A tyrosine on a target helix, flanked by hydrophobic and basic side chains, distinguished the site studied on bacterial anaerobic class I fumarate hydratase. All structures and outcomes described here were computed, and none was measured.

Target sequence: MNKPKKTAAPLSIAEPLRITAPFNGDDLKCLKAGDIVHLSGTIFSARDAAHKKLLEAIGWGLGLPVDIKNQAIFYLGPSPAPPGKPCGSIGPTTSARMDDMTEPLLKAGLKAAIGKGKRSENAKKLFRQYGAVYFVAVGGVAAYLSRKVKKIEVVAYRYLGPEAIYRLEVKDFPLIVAYDSHGGDIFTR

Starting minibinder, 63 residues: QSFADKYGLNSEERVQLRLLEYLFGYELRELKNSEEERRDDVIELRDAIREFKRVAREQAAAQ

Folding the sequences together gives this model.
Amino acid sequence: MNKPKKTAAPLSIAEPLRITAPFNGDDLKCLKAGDIVHLSGTIFSARDAAHKKLLEAIGWGLGLPVDIKNQAIFYLGPSPAPPGKPCGSIGPTTSARMDDMTEPLLKAGLKAAIGKGKRSENAKKLFRQYGAVYFVAVGGVAAYLSRKVKKIEVVAYRYLGPEAIYRLEVKDFPLIVAYDSHGGDIFTR
Amino acid sequence: QSFADKYGLNSEERVQLRLLEYLFGYELRELKNSEEERRDDVIELRDAIREFKRVAREQAAAQ
Repeated sequence: MNKPKKTAAPLSIAEPLRITAPFNGDDLKCLKAGDIVHLSGTIFSARDAAHKKLLEAIGWGLGLPVDIKNQAIFYLGPSPAPPGKPCGSIGPTTSARMDDMTEPLLKAGLKAAIGKGKRSENAKKLFRQYGAVYFVAVGGVAAYLSRKVKKIEVVAYRYLGPEAIYRLEVKDFPLIVAYDSHGGDIFTR
Repeated sequence: QSFADKYGLNSEERVQLRLLEYLFGYELRELKNSEEERRDDVIELRDAIREFKRVAREQAAAQ
């Protein structure tokens, strides 16, 4: 290895916090709105149709098809992988469409959601109430984000196609805290 | 005057630009220590910032 080890003399860039999913205990409690994180580990994707199915399962008293306790849900429907790549385009969908479907998942132990855009005031209060965090992902760089995904597979509701629940293995996936678990809100700054 | 103030970005747009600019700087810093694959990341992020700003200027001019 001939590369010199660089000291911490970077361009004027804040160092990210590194977090791992599934989350342990109070891992997310230290996060504040505006913090930039790099997420590694296992997360799930679920957008509109998958959310409706999860709520149906809860409403009928059924077990969920995946264990979401201490997990993150990314609001996306990924595109098909091109040849030789682990996944296709990765980018968030509009989070506000899931607002009214959020509380039952938080009650079941979900700790984080990932999406884009502002959410309702009621949804924001739920993240504080349940000690959970809402992250925003970057848009417009789908190839960049796809390179942070190591593996992706359907794990529930396969018949929904792109809106199936996928399990994603991610490495250093970049996010910013939009709502922290203490009532902080990046959009009001 | 910041770009966001000059072109009247809303709060969601400000968050997106902040994250894009962070990622570009991060990947550029890592490229100095790094492997060829980060060059593609830096180029994509640079182009995404350019496109974001082009759209913002265009929308401001149409007002």

That tyrosine, target Y144, met L23 and E27 of the binder's second helix and D41, E44 and L45 of its third. Below, residues belong to the binder unless assigned to the target.

## Mutant 1

The predicted affinity conferred by E21V, L23F, Y26T and D41E trailed far behind that of the running best, the starting design. F23 lost leucine's contact with target V138, and the short T26 reached neither target R18 nor H38, suggesting a poorer fit at both positions. E41 kept the salt bridge to target R147, while position 21 remained unengaged.

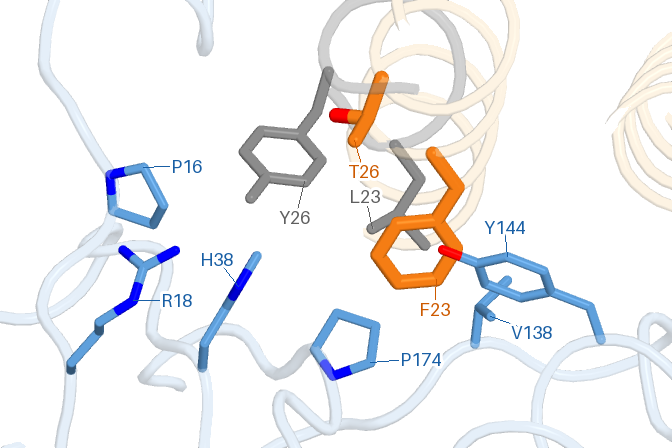
L23F and Y26T near target R18, H38, V138 and Y144, with old side chains gray, new ones orange and target residues blue. These views use one predicted model apiece and draw its polar contacts as dashes; some don't hold up in repeat predictions, and the text doesn't count them.

## Mutant 2

The R29E, L45S and A48L mutant was expected to bind more weakly than the running best. Charge reversal at 29 removed the salt bridge to target E15, and the small, polar S45 lost target V141. New packing of L48 against target A142 and Y144 apparently did not compensate.

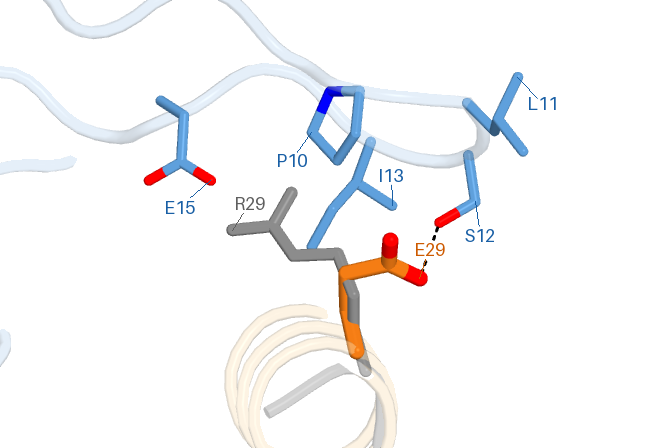
R29E beside target P10 and E15.

## Mutant 3

For L19G, L20F, E21F and L23F, the predicted outcome was a large loss of affinity. The mutant could not be placed reliably. All three replaced leucines had touched target V138, so deleting one side chain and enlarging the others plausibly spoiled the hydrophobic fit.

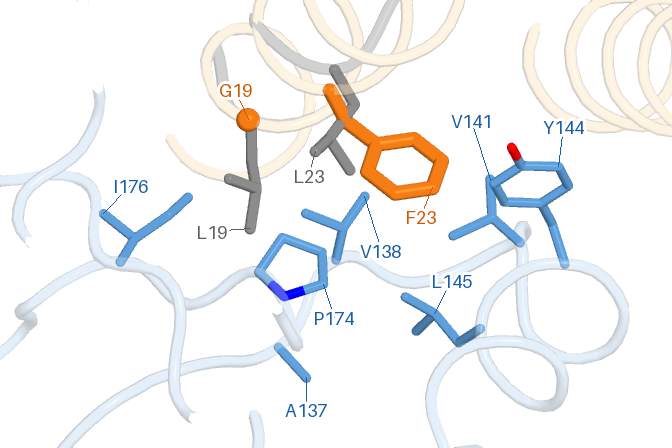
L23F and L19G near target V138, P174 and I176.

## Mutant 4

Carrying E12V, E27F and L28V, the binder was predicted to bind less readily. V12 and F27 preserved packing but lacked carboxylates, forfeiting hydrogen bonds to target K118 and Y144 and the salt bridge to target K148. The shorter V28 lost target L11.

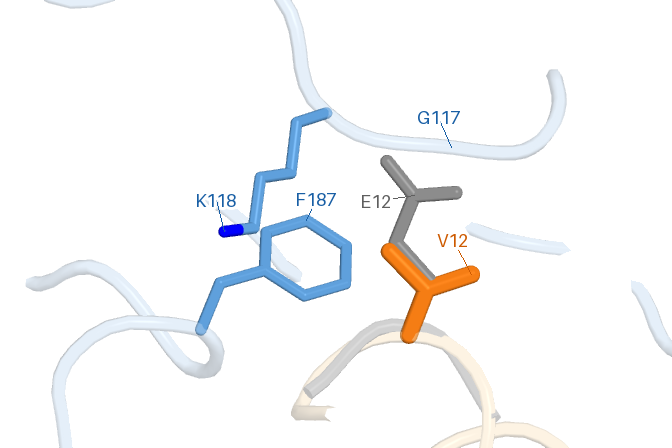
E12V beside target G117, K118 and F187.

## Mutant 5

The computed affinity conferred by E27L, E35D, L45F and A48D roughly equalled that of the running best, which was retained. L27 gave up glutamate's polar contacts, but D48 gained a hydrogen bond to the backbone of target V141, perhaps offsetting this. F45 preserved packing against target V141 and Y144, and loop position 35 stayed unengaged.

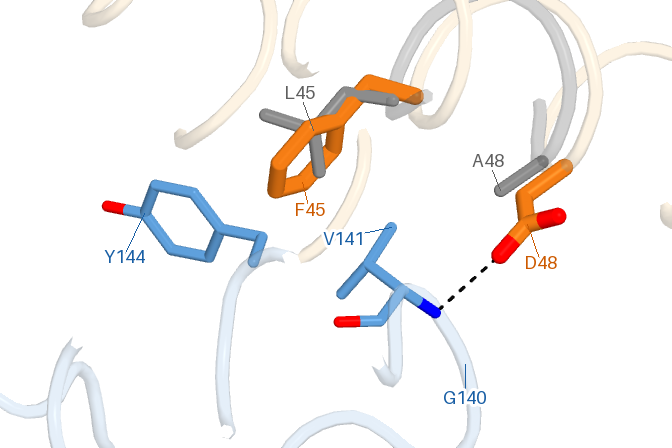
L45F and A48D near target G140, V141 and Y144.

## Mutant 6

The E35W, L45Q and A48R mutant was expected to bind less tightly than the running best. No new side chain engaged the target consistently. The packing of L45 disappeared, as did the bridge from D41 to target R147, suggesting that a hydrophobic residue at 45 helped seat the third helix.

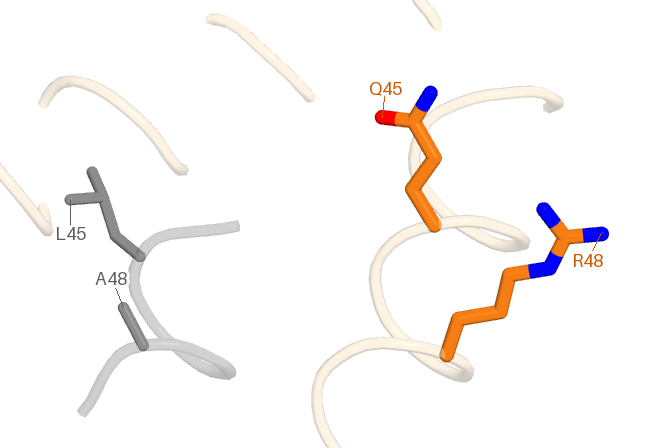
L45Q and A48R, with the old binder laid onto the new pose.

## Mutant 7

For G25D, N33F, E35L and L45F, the prediction was a loss of affinity. F45 kept leucine's partners, D25 grazed target I13, and F33 and L35 made no lasting contact. Elsewhere, Y22 lost its hydrogen bond to target H38, and L23 its packing against target Y144. Both losses also occurred in mutant 5, so they did not readily explain the result.

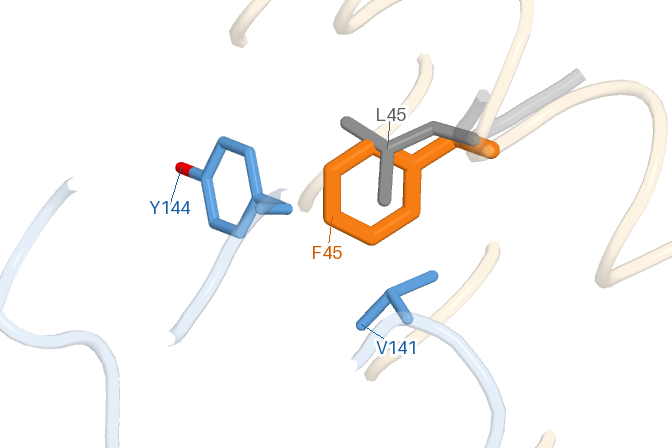
L45F beside target V141 and Y144.

## Mutant 8

With E12K, R18D, E27F and E44H, the binder was modelled as binding far less readily. No dependable bound arrangement emerged. The original residues had all formed hydrogen bonds, and E27 and E44 had paired with target K148 and R147, so lost polar complementarity was a likely cause.

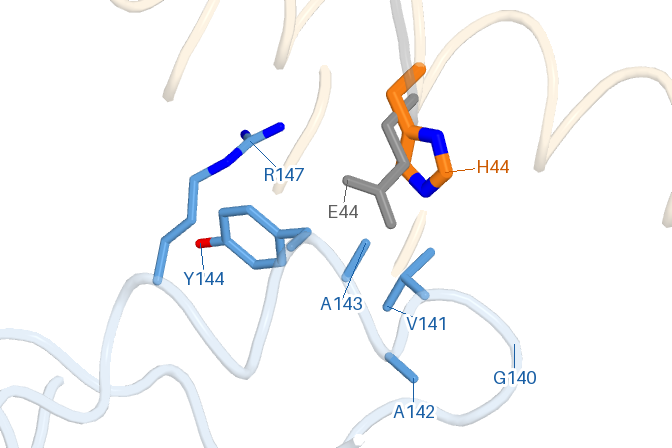
E44H near target A143, Y144 and R147.

## Mutant 9

The predicted affinity conferred by E12L, R18W and L45D fell far below that of the running best. Its placement was too uncertain to assign contacts. E12 and R18 had hydrogen-bonded to the target backbone at K118 and G34; replacing them, and putting a charge beside hydrophobic target V141, may each have contributed.

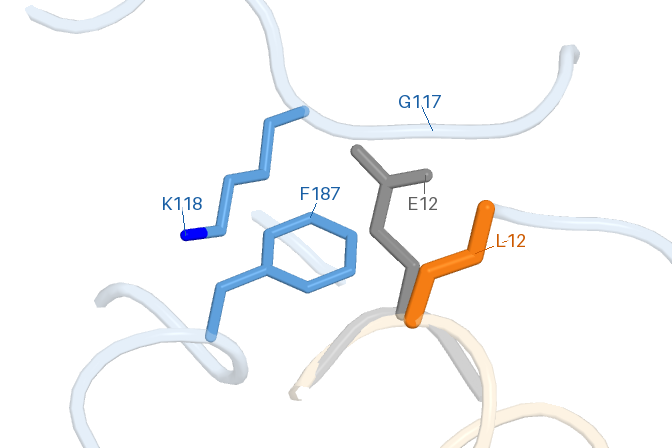
E12L laid onto the earlier design's pose, near target G117, K118 and F187.

## Mutant 10

The R18E, Y26Q and E44K mutant was expected to bind much more weakly than the running best. E18 exchanged contacts with target G34 and I176 for a salt bridge to target R189, and Q26 only brushed target H38. K44 lost glutamate's backbone hydrogen bonds and brought a positive charge near target R147, probably turning attraction into repulsion.

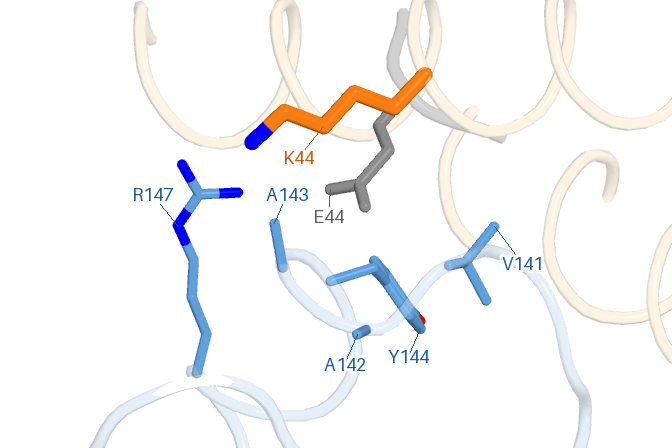
E44K near target A143, Y144 and R147.

## Mutant 11

For L23I, R29Y and E35R, the predicted outcome was a gain of affinity, making this the running best. I23 kept leucine's partners, Y29 traded the bridge to target E15 for packing against target P10, and R35 stayed unengaged. L19 additionally reached target I36 and L175, and Y22 target P16, so broader hydrophobic contact may have been responsible.

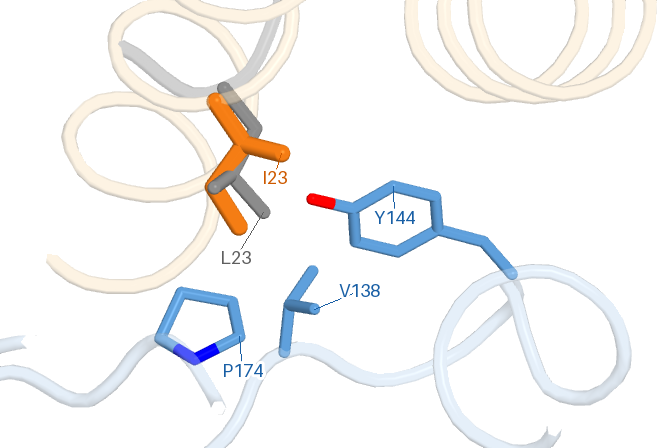
L23I beside target V138, Y144 and P174.

## Mutant 12

Bearing L19R, L28A and Y29T, the binder was predicted to bind far less readily. It had no reliable placement. L28 had already lacked a stable partner and Y29 had touched target P10, whereas L19 had nestled among target I36, V138, L175 and I176, where burying a charged arginine was probably costly.

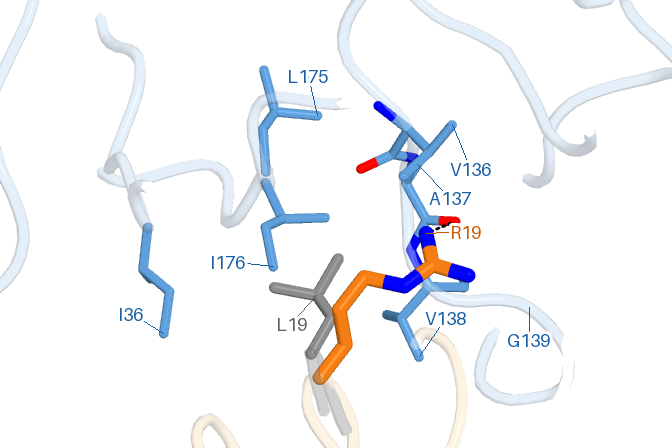
L19R among target I36, V138, L175 and I176.

## Mutant 13

The modelled affinity conferred by S11A, V15F, E27R and D40T trailed that of the running best. A11 lacked the hydroxyl that had bonded to target K118, R27 approached the like-charged target R147, and T40 had no partner. The bulkier F15 found new contacts, but E12 lost target G117 and K118, possibly reflecting local displacement.

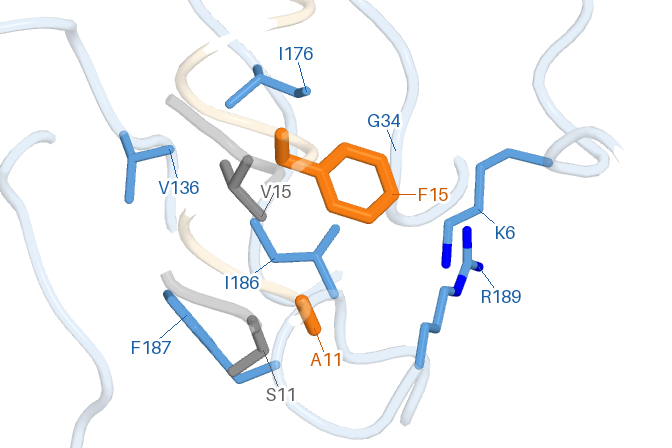
V15F and S11A near target I176, I186, F187 and R189.

## Mutant 14

The E27D, Y29R and E30H mutant was expected to bind more tightly than the running best, and replaced it. The shorter D27 lost the bridge to target K148 and scarcely reached target Y144. R29 lay against target I13 instead of P10, and H30 skimmed target E15. R38 no longer sat near target K148, perhaps easing repulsion, but the contacts explained the gain poorly.

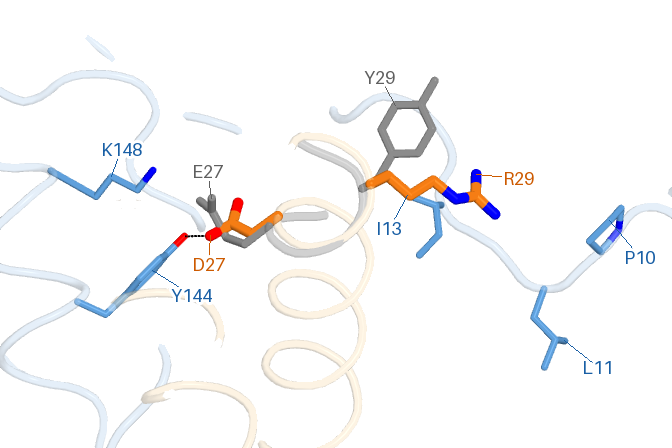
E27D and Y29R near target P10, I13, Y144 and K148.

## Mutant 15

For Q16N, L19M and H30D, the computed outcome was a loss of affinity. The shorter N16 kept a backbone hydrogen bond to target G139 but lost that to A137. M19 lost target I36 and A137, and D30 made no lasting contact. The middle of the interface presumably fitted less closely.

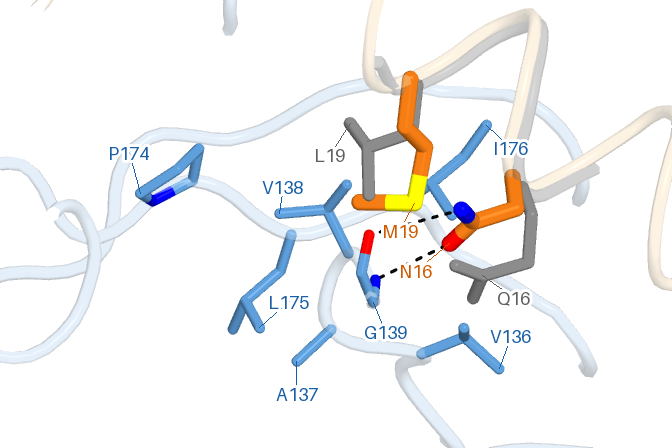
L19M and Q16N near target A137, V138 and G139.

## Mutant 16

With I23L, D27E, R29W and L31Y, the binder was predicted to bind more readily and became the running best. L23 kept isoleucine's partners, while E27 recovered its bonds to target Y144 and K148. The broad ring of W29 covered target I13 and A14, and Y31 remained unengaged. Y22 gained a hydrogen bond to target H38 as Y26 lost one to target R18. No single substitution could be credited.

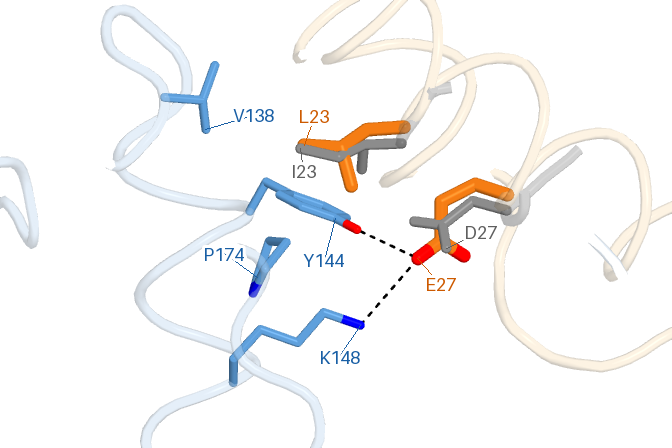
I23L and D27E near target V138, Y144, K148 and P174.

## What the predictions favored

Mutant 16 was the overall best, with predicted binding far better than at the start. Its net substitutions were R29W, E30H, L31Y and E35R.

Final sequence: QSFADKYGLNSEERVQLRLLEYLFGYELWHYKNSREERRDDVIELRDAIREFKRVAREQAAAQ

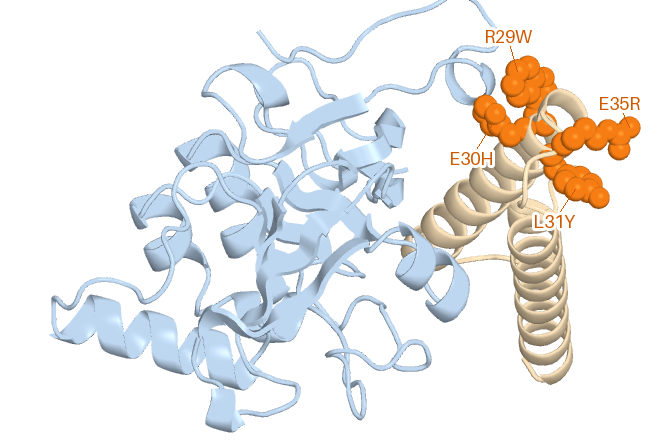
The final complex, with the target pale blue, the binder pale orange and side chains differing from the start as orange spheres.

Because substitutions came in groups, positional preferences remained inferences. The predictions favored an aliphatic centre over target V138, with leucine at 19 and leucine or isoleucine at 23, bordered by Y22 and Y26 against target H38. S11, E12, Q16 and R18 supplied hydrogen bonds, mostly to the target backbone. Around target Y144, the favored arrangement combined a hydrophobic residue at 45 with acidic D41 and E44 facing target R147. Glutamate suited position 27, although its salt bridge was dispensable, and W29 and H30 extended the interface to target I13.

The predictions disfavored mutants with glycine or arginine at 19, phenylalanine at 23, polar residues at 45, replacements of E12, R18 or Y26, or positive charge at 27 or 44 beside the target's basic helix.